# Fitting a nanobody to an MSP domain

The target, an MSP domain-containing protein from a Chloroflexota bacterium, poses a problem of mixed chemistry. Its strands expose hydrophobic side chains among charges of both signs, next to a polar loop, and a nanobody has to negotiate all of these at once. Every structure and binding effect described here is a computational prediction, not a measurement.

Target sequence: MSAPRLDIEPLGVAKRDGEGWRTTWRIANAEPDAVRVVGAVAPHSQFRGEVSVDREIRAKSSTQLSLVVRTDGVAGGEIENAFVILVVQHGVDRWRILARLRVPLDADARPRPRVEAVTAQRVGFSGEL

Starting nanobody: QVQLQESGGGLVQAGGSLRLSCTASGRTISTYNMGWFRQAPGKDREFVAAIFSPADYRDNAGSVKGRFTISRDNAKNTVYLQMNSLKPEDTAVYYCAATGSLRVSEPESIEYWGQGTQVTVSS

Predicted starting complex, target first:
Amino acid sequence: MSAPRLDIEPLGVAKRDGEGWRTTWRIANAEPDAVRVVGAVAPHSQFRGEVSVDREIRAKSSTQLSLVVRTDGVAGGEIENAFVILVVQHGVDRWRILARLRVPLDADARPRPRVEAVTAQRVGFSGEL
Amino acid sequence: QVQLQESGGGLVQAGGSLRLSCTASGRTISTYNMGWFRQAPGKDREFVAAIFSPADYRDNAGSVKGRFTISRDNAKNTVYLQMNSLKPEDTAVYYCAATGSLRVSEPESIEYWGQGTQVTVSS
């Protein structure tokens, strides 16, 4: 089965949440069947967070997902090669959907992520779940 | 099984440079996410840098950003850490790491560790 077609984009402005920032993401499912999101990971050392979920996105529909991230950087700086990675189930297959980000930090050091590319990896034999 | 062997450590004066190498055997590194960690005496291992398969995106810890560069040569099955503008606080044992996980910066996600190479930066 080919990679599920998902669109991922940030929504709104990140809000302070404890020692991190709550980011909100719209995830749109372009497949003719449901896709299940089981987690989201931001693994970059300077844009880092993780959440487990169990969220079905019906065919041709969208959902929102919040992810609290910790950032490391200076106001006015930028974090390159950050990611938000969705772990999804599509039929019998598990996929990572990787949104590569450029993350400017504004005057308050608030992250303003921009999606530069979305790619997919099938979870393989050494795969993380 | 992947076995990792570091080399290139040593004594260097502050402001100097070193290049660490990590050669893998057992399997090719082309499908692994690779990283460098370091451990100073009495401290936990800390993340230094990562390079992600297959597109070779890089992540550097904030403390080494702009000074250290991770790279790899899949033909030689080797990962490098170029360390410039070294400071005494960079003194540590440096460990090569390999994992299929995208959480390369987390020590608990590492599948294979090297034996380590000492880097000592004198003032």

Numbering is sequential along each chain and follows no antibody scheme. At the outset, the binder's CDR2 lays Y57 on target F83 and hydrogen-bonds to target H44 and S45 through D59. In CDR3, L102 lies against target I85 and R96, while R103 forms salt bridges with target E50 and E128. Each variant is built on the running best, initially this design.

## CDR2 and CDR3 on the strand surface

With Y57V, the predicted interface is likely worse than that of the running best. Tyrosine covers target F83, whereas the valine variant cannot be placed with confidence. A short, branched side chain probably offers too little reach here.

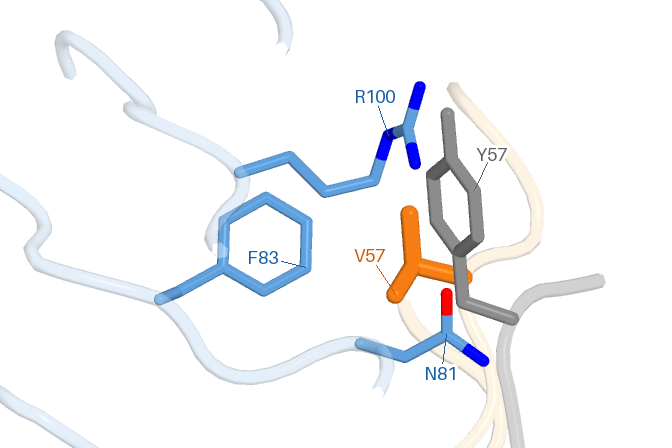
Y57V, with the old side chain in gray, the new one in orange, and target N81, F83 and R100 in blue. The close-ups each come from a single predicted structure, whose polar contacts are dashed; some don't hold up in repeat predictions, and the text doesn't count them.

For S101E+L102A, predicted affinity is lower than for the running best. S101 only grazes target E128, but L102 rests on target I85 and R96, and the variant has no reliable pose. Shrinking the leucine or bringing an acid near E128 could each be responsible.

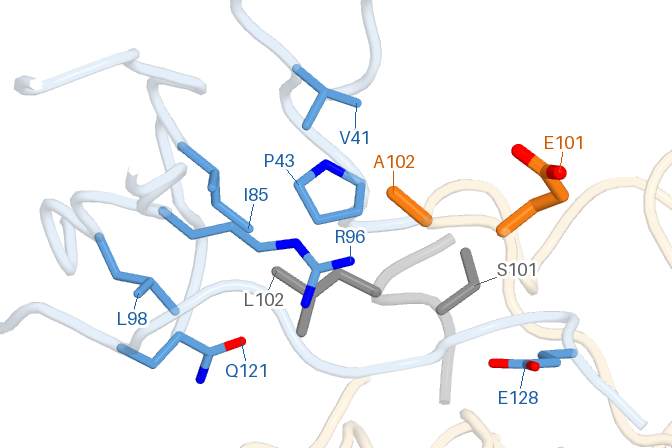
L102A and S101E, with target V41, I85, R96 and E128.

S53W+Y57F+E106S appears detrimental to predicted binding. It adds bulk where S53 brushes target Q121, removes the hydroxyl from the ring on target F83, and takes away an acid near target R48. No dependable pose emerges, and the three effects cannot be separated.

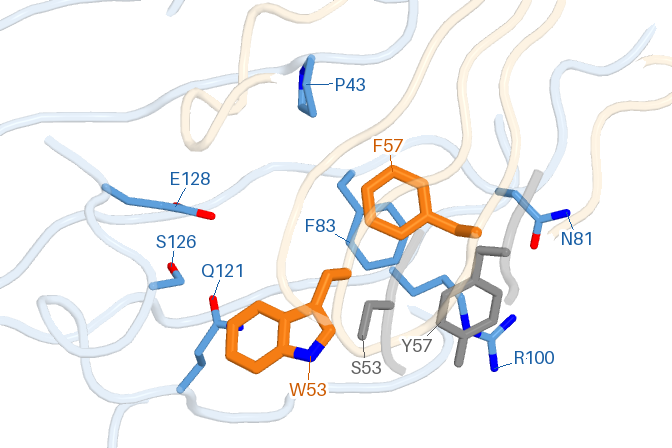
Y57F and S53W, with target N81, F83 and Q121.

Compared with the running best, the binder carrying P54F shows a predicted gain in affinity. Proline hardly reaches target Q121, while phenylalanine settles onto target I85 and L98, plausibly shielding these hydrophobic side chains from water. Contacts also appear between binder Y57 and target H44, L102 and target L129, and R103 and target E50. P54F is carried forward.

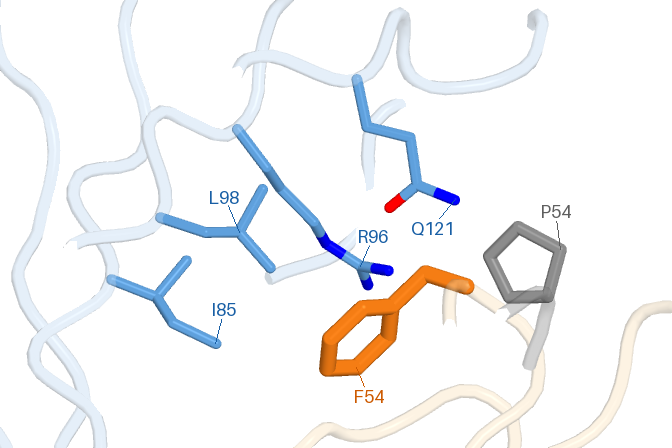
P54F, with the old binder laid onto the new pose, beside target I85, R96, L98 and Q121.

Introducing Y57I lowers the predicted affinity. Tyrosine now spans target H44, N81 and F83, and isoleucine retains only F83. Together with the valine result, this suggests that hydrophobicity is not enough at a position that has to reach across the surface.

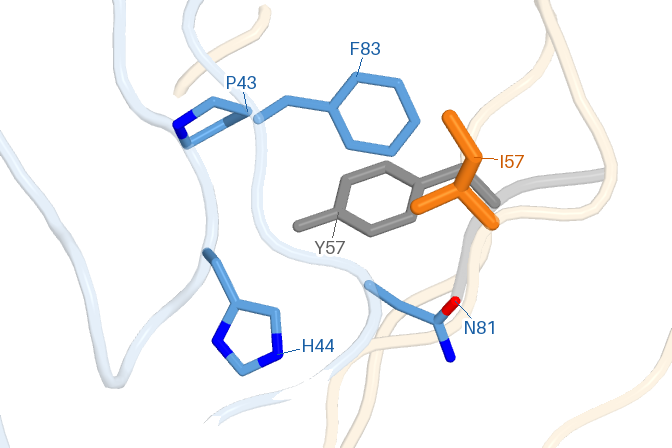
Y57I, with target P43, H44, N81 and F83.

Taken together, the changes in F52D+S101G+R103W appear to disfavor binding strongly in the prediction. Binder F52 had covered target P43, S101 had skimmed target L129, and R103 had paired with target E50. The variant's pose is uncertain. A carboxylate against proline and a lost ion pair are both plausible costs, but neither is isolated.

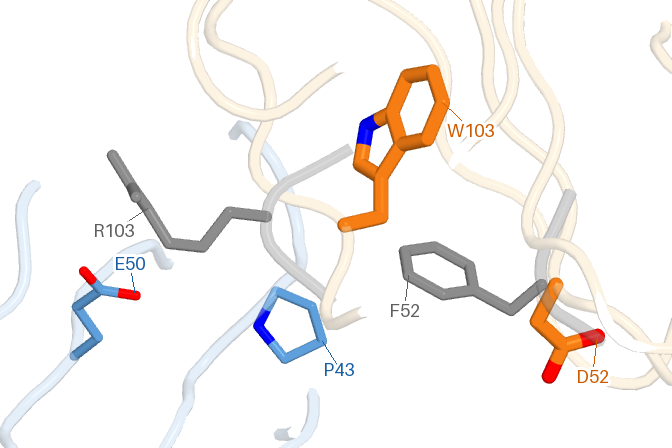
R103W and F52D, with the variant laid onto the earlier design's pose, beside target P43 and E50.

The modelled interface of G100P+L102N+R103K is likely worse than that of the running best. Lysine preserves the salt bridge to target E50, and binder position 100 stays marginal, grazing target L129 instead of R96. Leucine 102, however, had touched target V41, I85, R96 and L129, and asparagine keeps only V41. That lost packing is the likeliest cause, although proline may also constrain the loop.

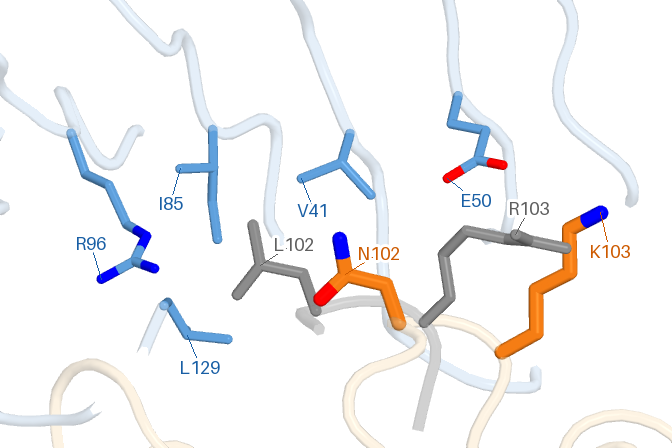
L102N and R103K, with target V41, E50, I85, R96 and L129.

## The charged strand and the neighboring loop

Computed affinity is lower for E106R than for the running best. Glutamate forms a salt bridge with target R48. Arginine pairs with target E50 instead, and binder S53 gains a hydrogen bond to target Q121. The exchange may be poor because binder R103 already serves E50, while R48 loses its partner.

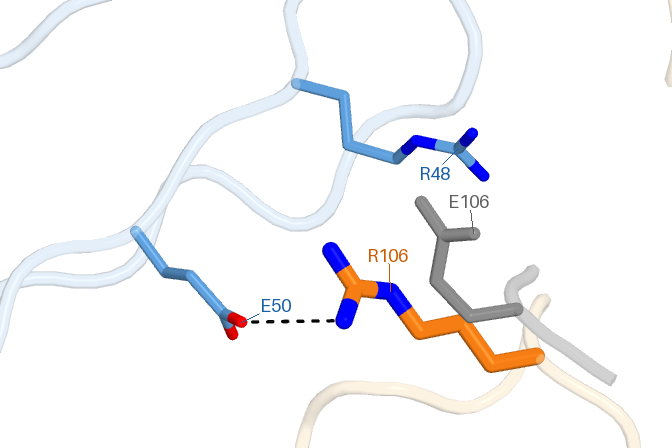
E106R, with target R48 and E50.

Y57F+D59R appears highly detrimental to predicted binding. Binder Y57 had spanned target H44, N81 and F83, and D59 had nestled against H44 and S45, hydrogen-bonding to the serine's side chain and backbone. The variant finds no convincing pose. Arginine is badly suited to replace a compact hydrogen-bond acceptor, though the missing tyrosine hydroxyl may contribute.

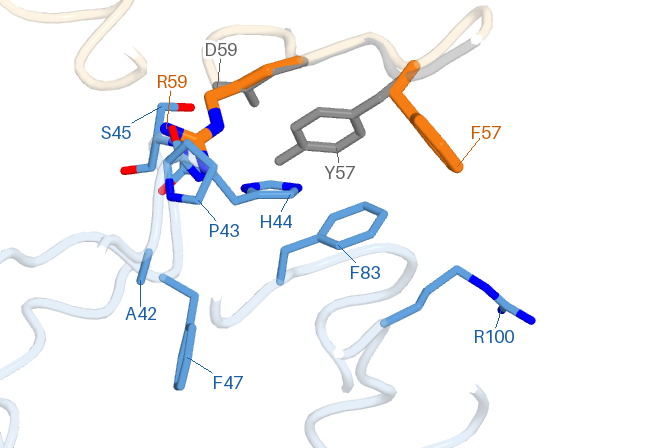
Y57F and D59R, with the variant laid onto the earlier design's pose, beside target H44, S45 and F83.

Against the running best, the binder carrying D59N shows a large loss of predicted affinity. Asparagine is almost the same size as aspartate, yet the model can no longer place the binder reliably. The target's H44–S45 loop therefore seems to need the carboxylate itself, with its negative charge and two accepting oxygens.

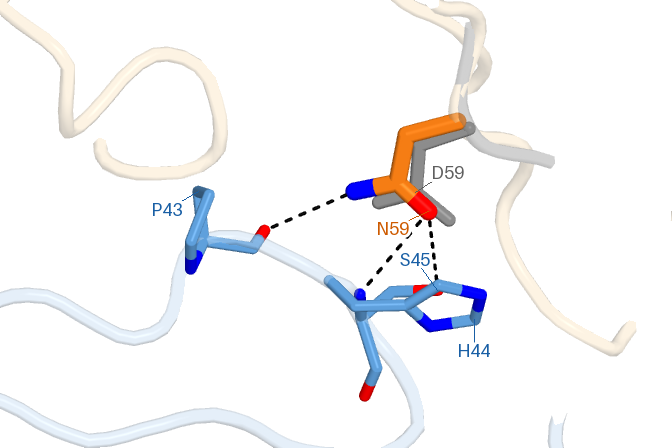
D59N, with target P43, H44 and S45.

Introducing T28S+R103I+S109R raises the predicted affinity greatly. Isoleucine 103 gives up the salt bridge to target E50 and rests on target V41, while arginine 109, replacing a serine with no lasting contact, takes over E50. Position 28 in CDR1 stays out of the interface, and binder Y57 loses its contact with target H44. The gain plausibly comes from adding hydrophobic packing while keeping E50 paired, though no change is tested alone. All three are carried forward.

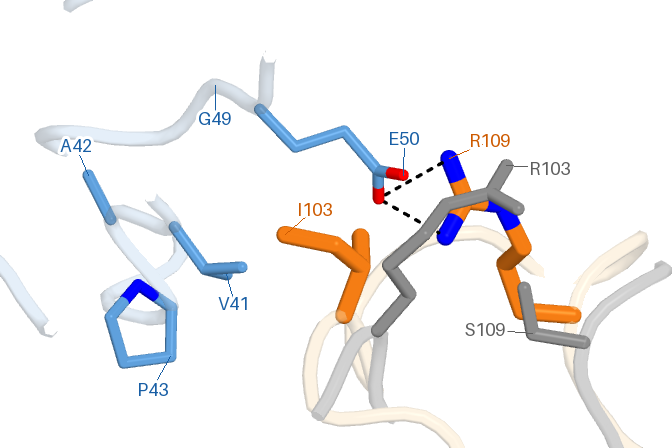
R103I and S109R, with target V41, P43 and E50.

As a pair, the changes in F52W+G100R appear to favor binding in the prediction. Tryptophan sits on target P43 as phenylalanine did, and neither glycine nor arginine at binder position 100 holds a steady target contact. A broader ring may cover the proline better, but the contacts do not explain the gain. Both changes join the running best.

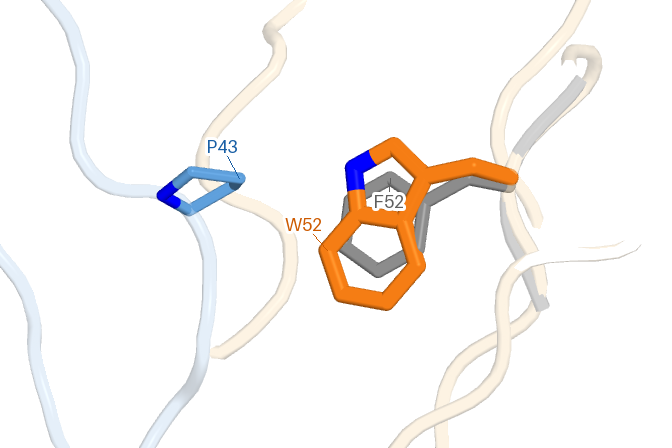
F52W, with target P43.

With E106D+R109E, the computed interface is likely worse than that of the running best. The shorter aspartate no longer holds target R48, and glutamate at 109 cannot pair with target E50. Binder S105 gains a hydrogen bond to R48 and I103 reaches target P43, but these apparently do not make up for the lost salt bridges.

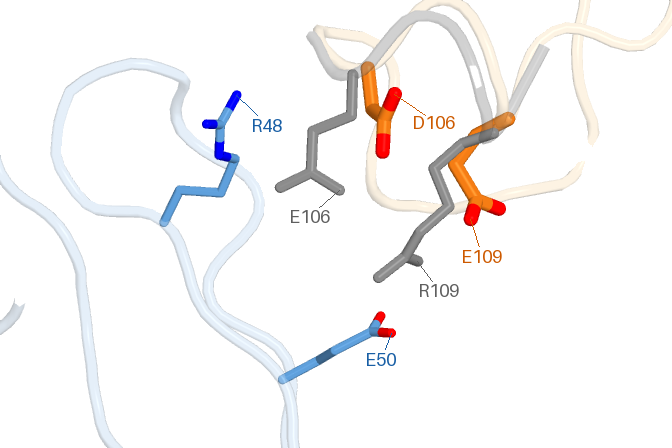
E106D and R109E, with target R48 and E50.

## The hydrophobic patch and its rim

F54E+I103T+E106L has lower predicted affinity than the running best. Glutamate 54 leaves target I85 and L98 and sits near the like charge of target E128. Threonine 103 keeps target R48 but loses V41, and leucine 106 touches R48 without a salt bridge. Binder Y57 also loses a hydrogen bond to the backbone of target N81. Any of these could contribute.

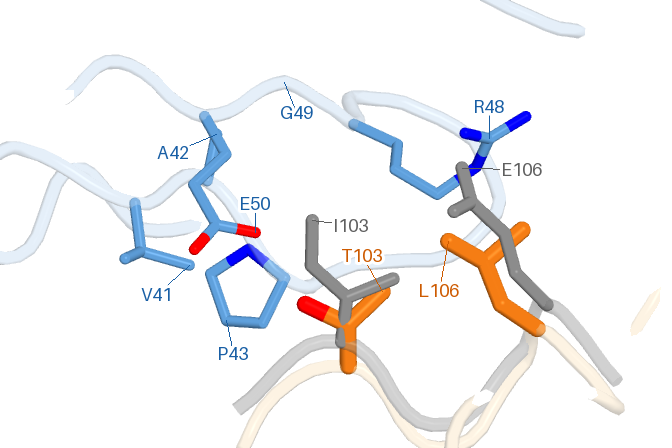
I103T and E106L, with target V41, R48 and E50.

L102E+E106W appears very detrimental to predicted binding. Glutamate 102 keeps target V41 and gains a salt bridge to target R96, but abandons I85. Tryptophan 106 lies over target R48 and E50 without balancing either charge, and binder I103 loses R48. The new ion pair probably cannot repay both the lost glutamate–R48 pair and the cost of putting an acid on a hydrophobic patch.

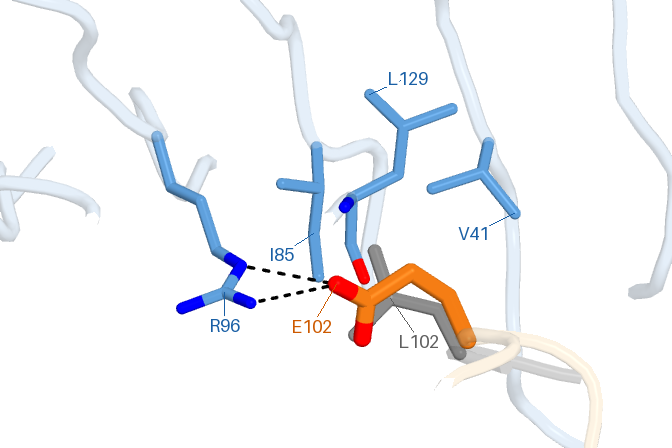
L102E, with target V41, I85, R96 and L129.

Relative to the running best, the binder carrying S105T shows a loss of predicted affinity. Both side chains touch target S45, and the differences lie elsewhere: binder D59 loses its hydrogen bond to target H44, N60 its backbone hydrogen bond to target Q46, and I103 its contact with target R48. The added methyl seems to nudge the binder off the loop.

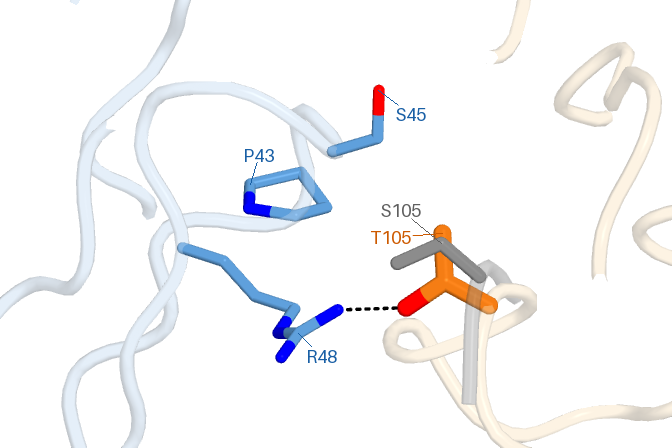
S105T, with target P43, S45 and R48.

Introducing Y57R leaves the predicted affinity about the same. Arginine still covers target N81 and F83, but loses the hydrogen bond to the N81 backbone and meets the like charge of the target's R100. Meanwhile, binder W52 gains target F83 and F54 gains target Q121. A long side chain can apparently stand in for the ring here, but tyrosine stays in the running best.

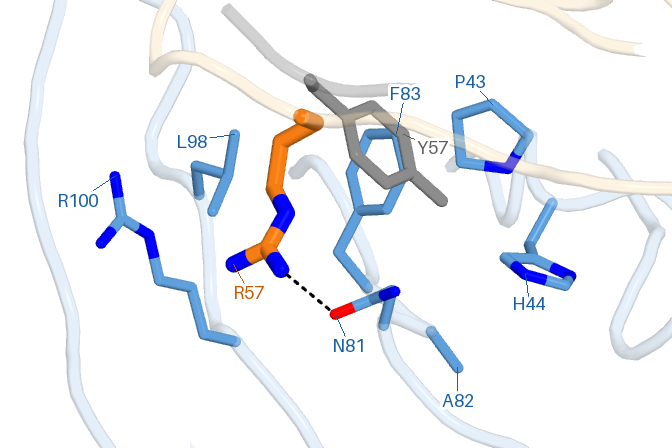
Y57R, with target N81, F83 and R100.

In combination, F54R+S105G+R109Q appears to disfavor binding heavily in the prediction. Arginine 54 leaves target I85 and L98 and merely skims T119 and Q121. Glycine 105 gives up target S45, and glutamine 109 lets go of target E50. The pose shifts, bringing binder W52 onto target F83 and I103 onto target P43, while Y57 loses target N81 and E106 stops packing on target R48. The damage is probably shared among several of these losses.

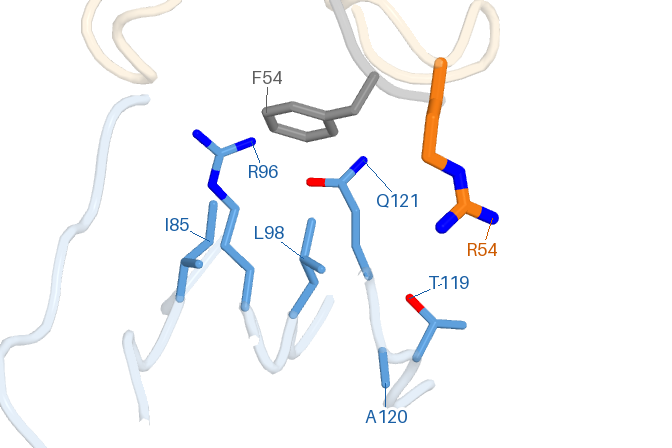
F54R, with target I85, L98, T119 and Q121.

## What the site asks of a binder

The best design overall carries T28S+F52W+P54F+G100R+R103I+S109R. Its modelled interface is confident, and it is predicted to bind far better than the starting nanobody.

Final nanobody: QVQLQESGGGLVQAGGSLRLSCTASGRSISTYNMGWFRQAPGKDREFVAAIWSFADYRDNAGSVKGRFTISRDNAKNTVYLQMNSLKPEDTAVYYCAATRSLIVSEPERIEYWGQGTQVTVSS

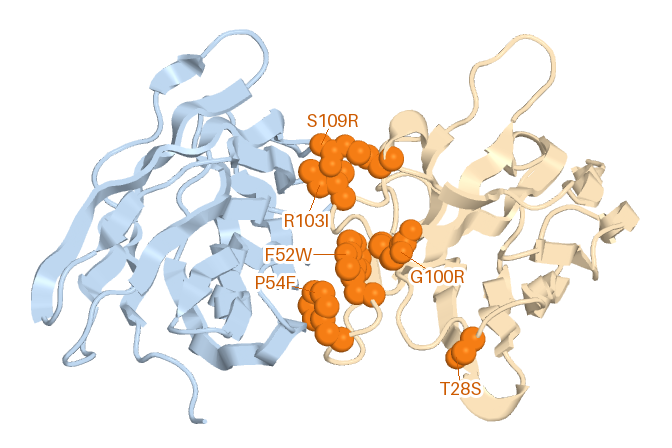
The whole final complex, with the target in pale blue, the binder in pale orange, and side chains that differ from the start as orange spheres.

The predictions favor hydrophobic side chains over the target's strands: binder F54 on I85 and L98, L102 on V41, I85 and R96, and I103 on V41 and R48. They also favor an aromatic ring at binder position 52 over target P43, and a long side chain at 57, tyrosine or arginine, across target N81 and F83.

The polar contacts look more exacting. The target's H44–Q46 loop is best met by aspartate at binder position 59 and a small serine at 105, supported by framework F47 and the backbone of N60. Target R48 favors glutamate at binder position 106, and target E50 a positive partner, best supplied here by R109.

The predictions argue against short, branched side chains at binder position 57, a neutral amide at 59, extra bulk at 105 and charge reversal at 106. With less certainty, since these changes only come in combination, they also argue against charged residues at 54 or 102, a small or polar one at 102, and leaving target E50 unpaired.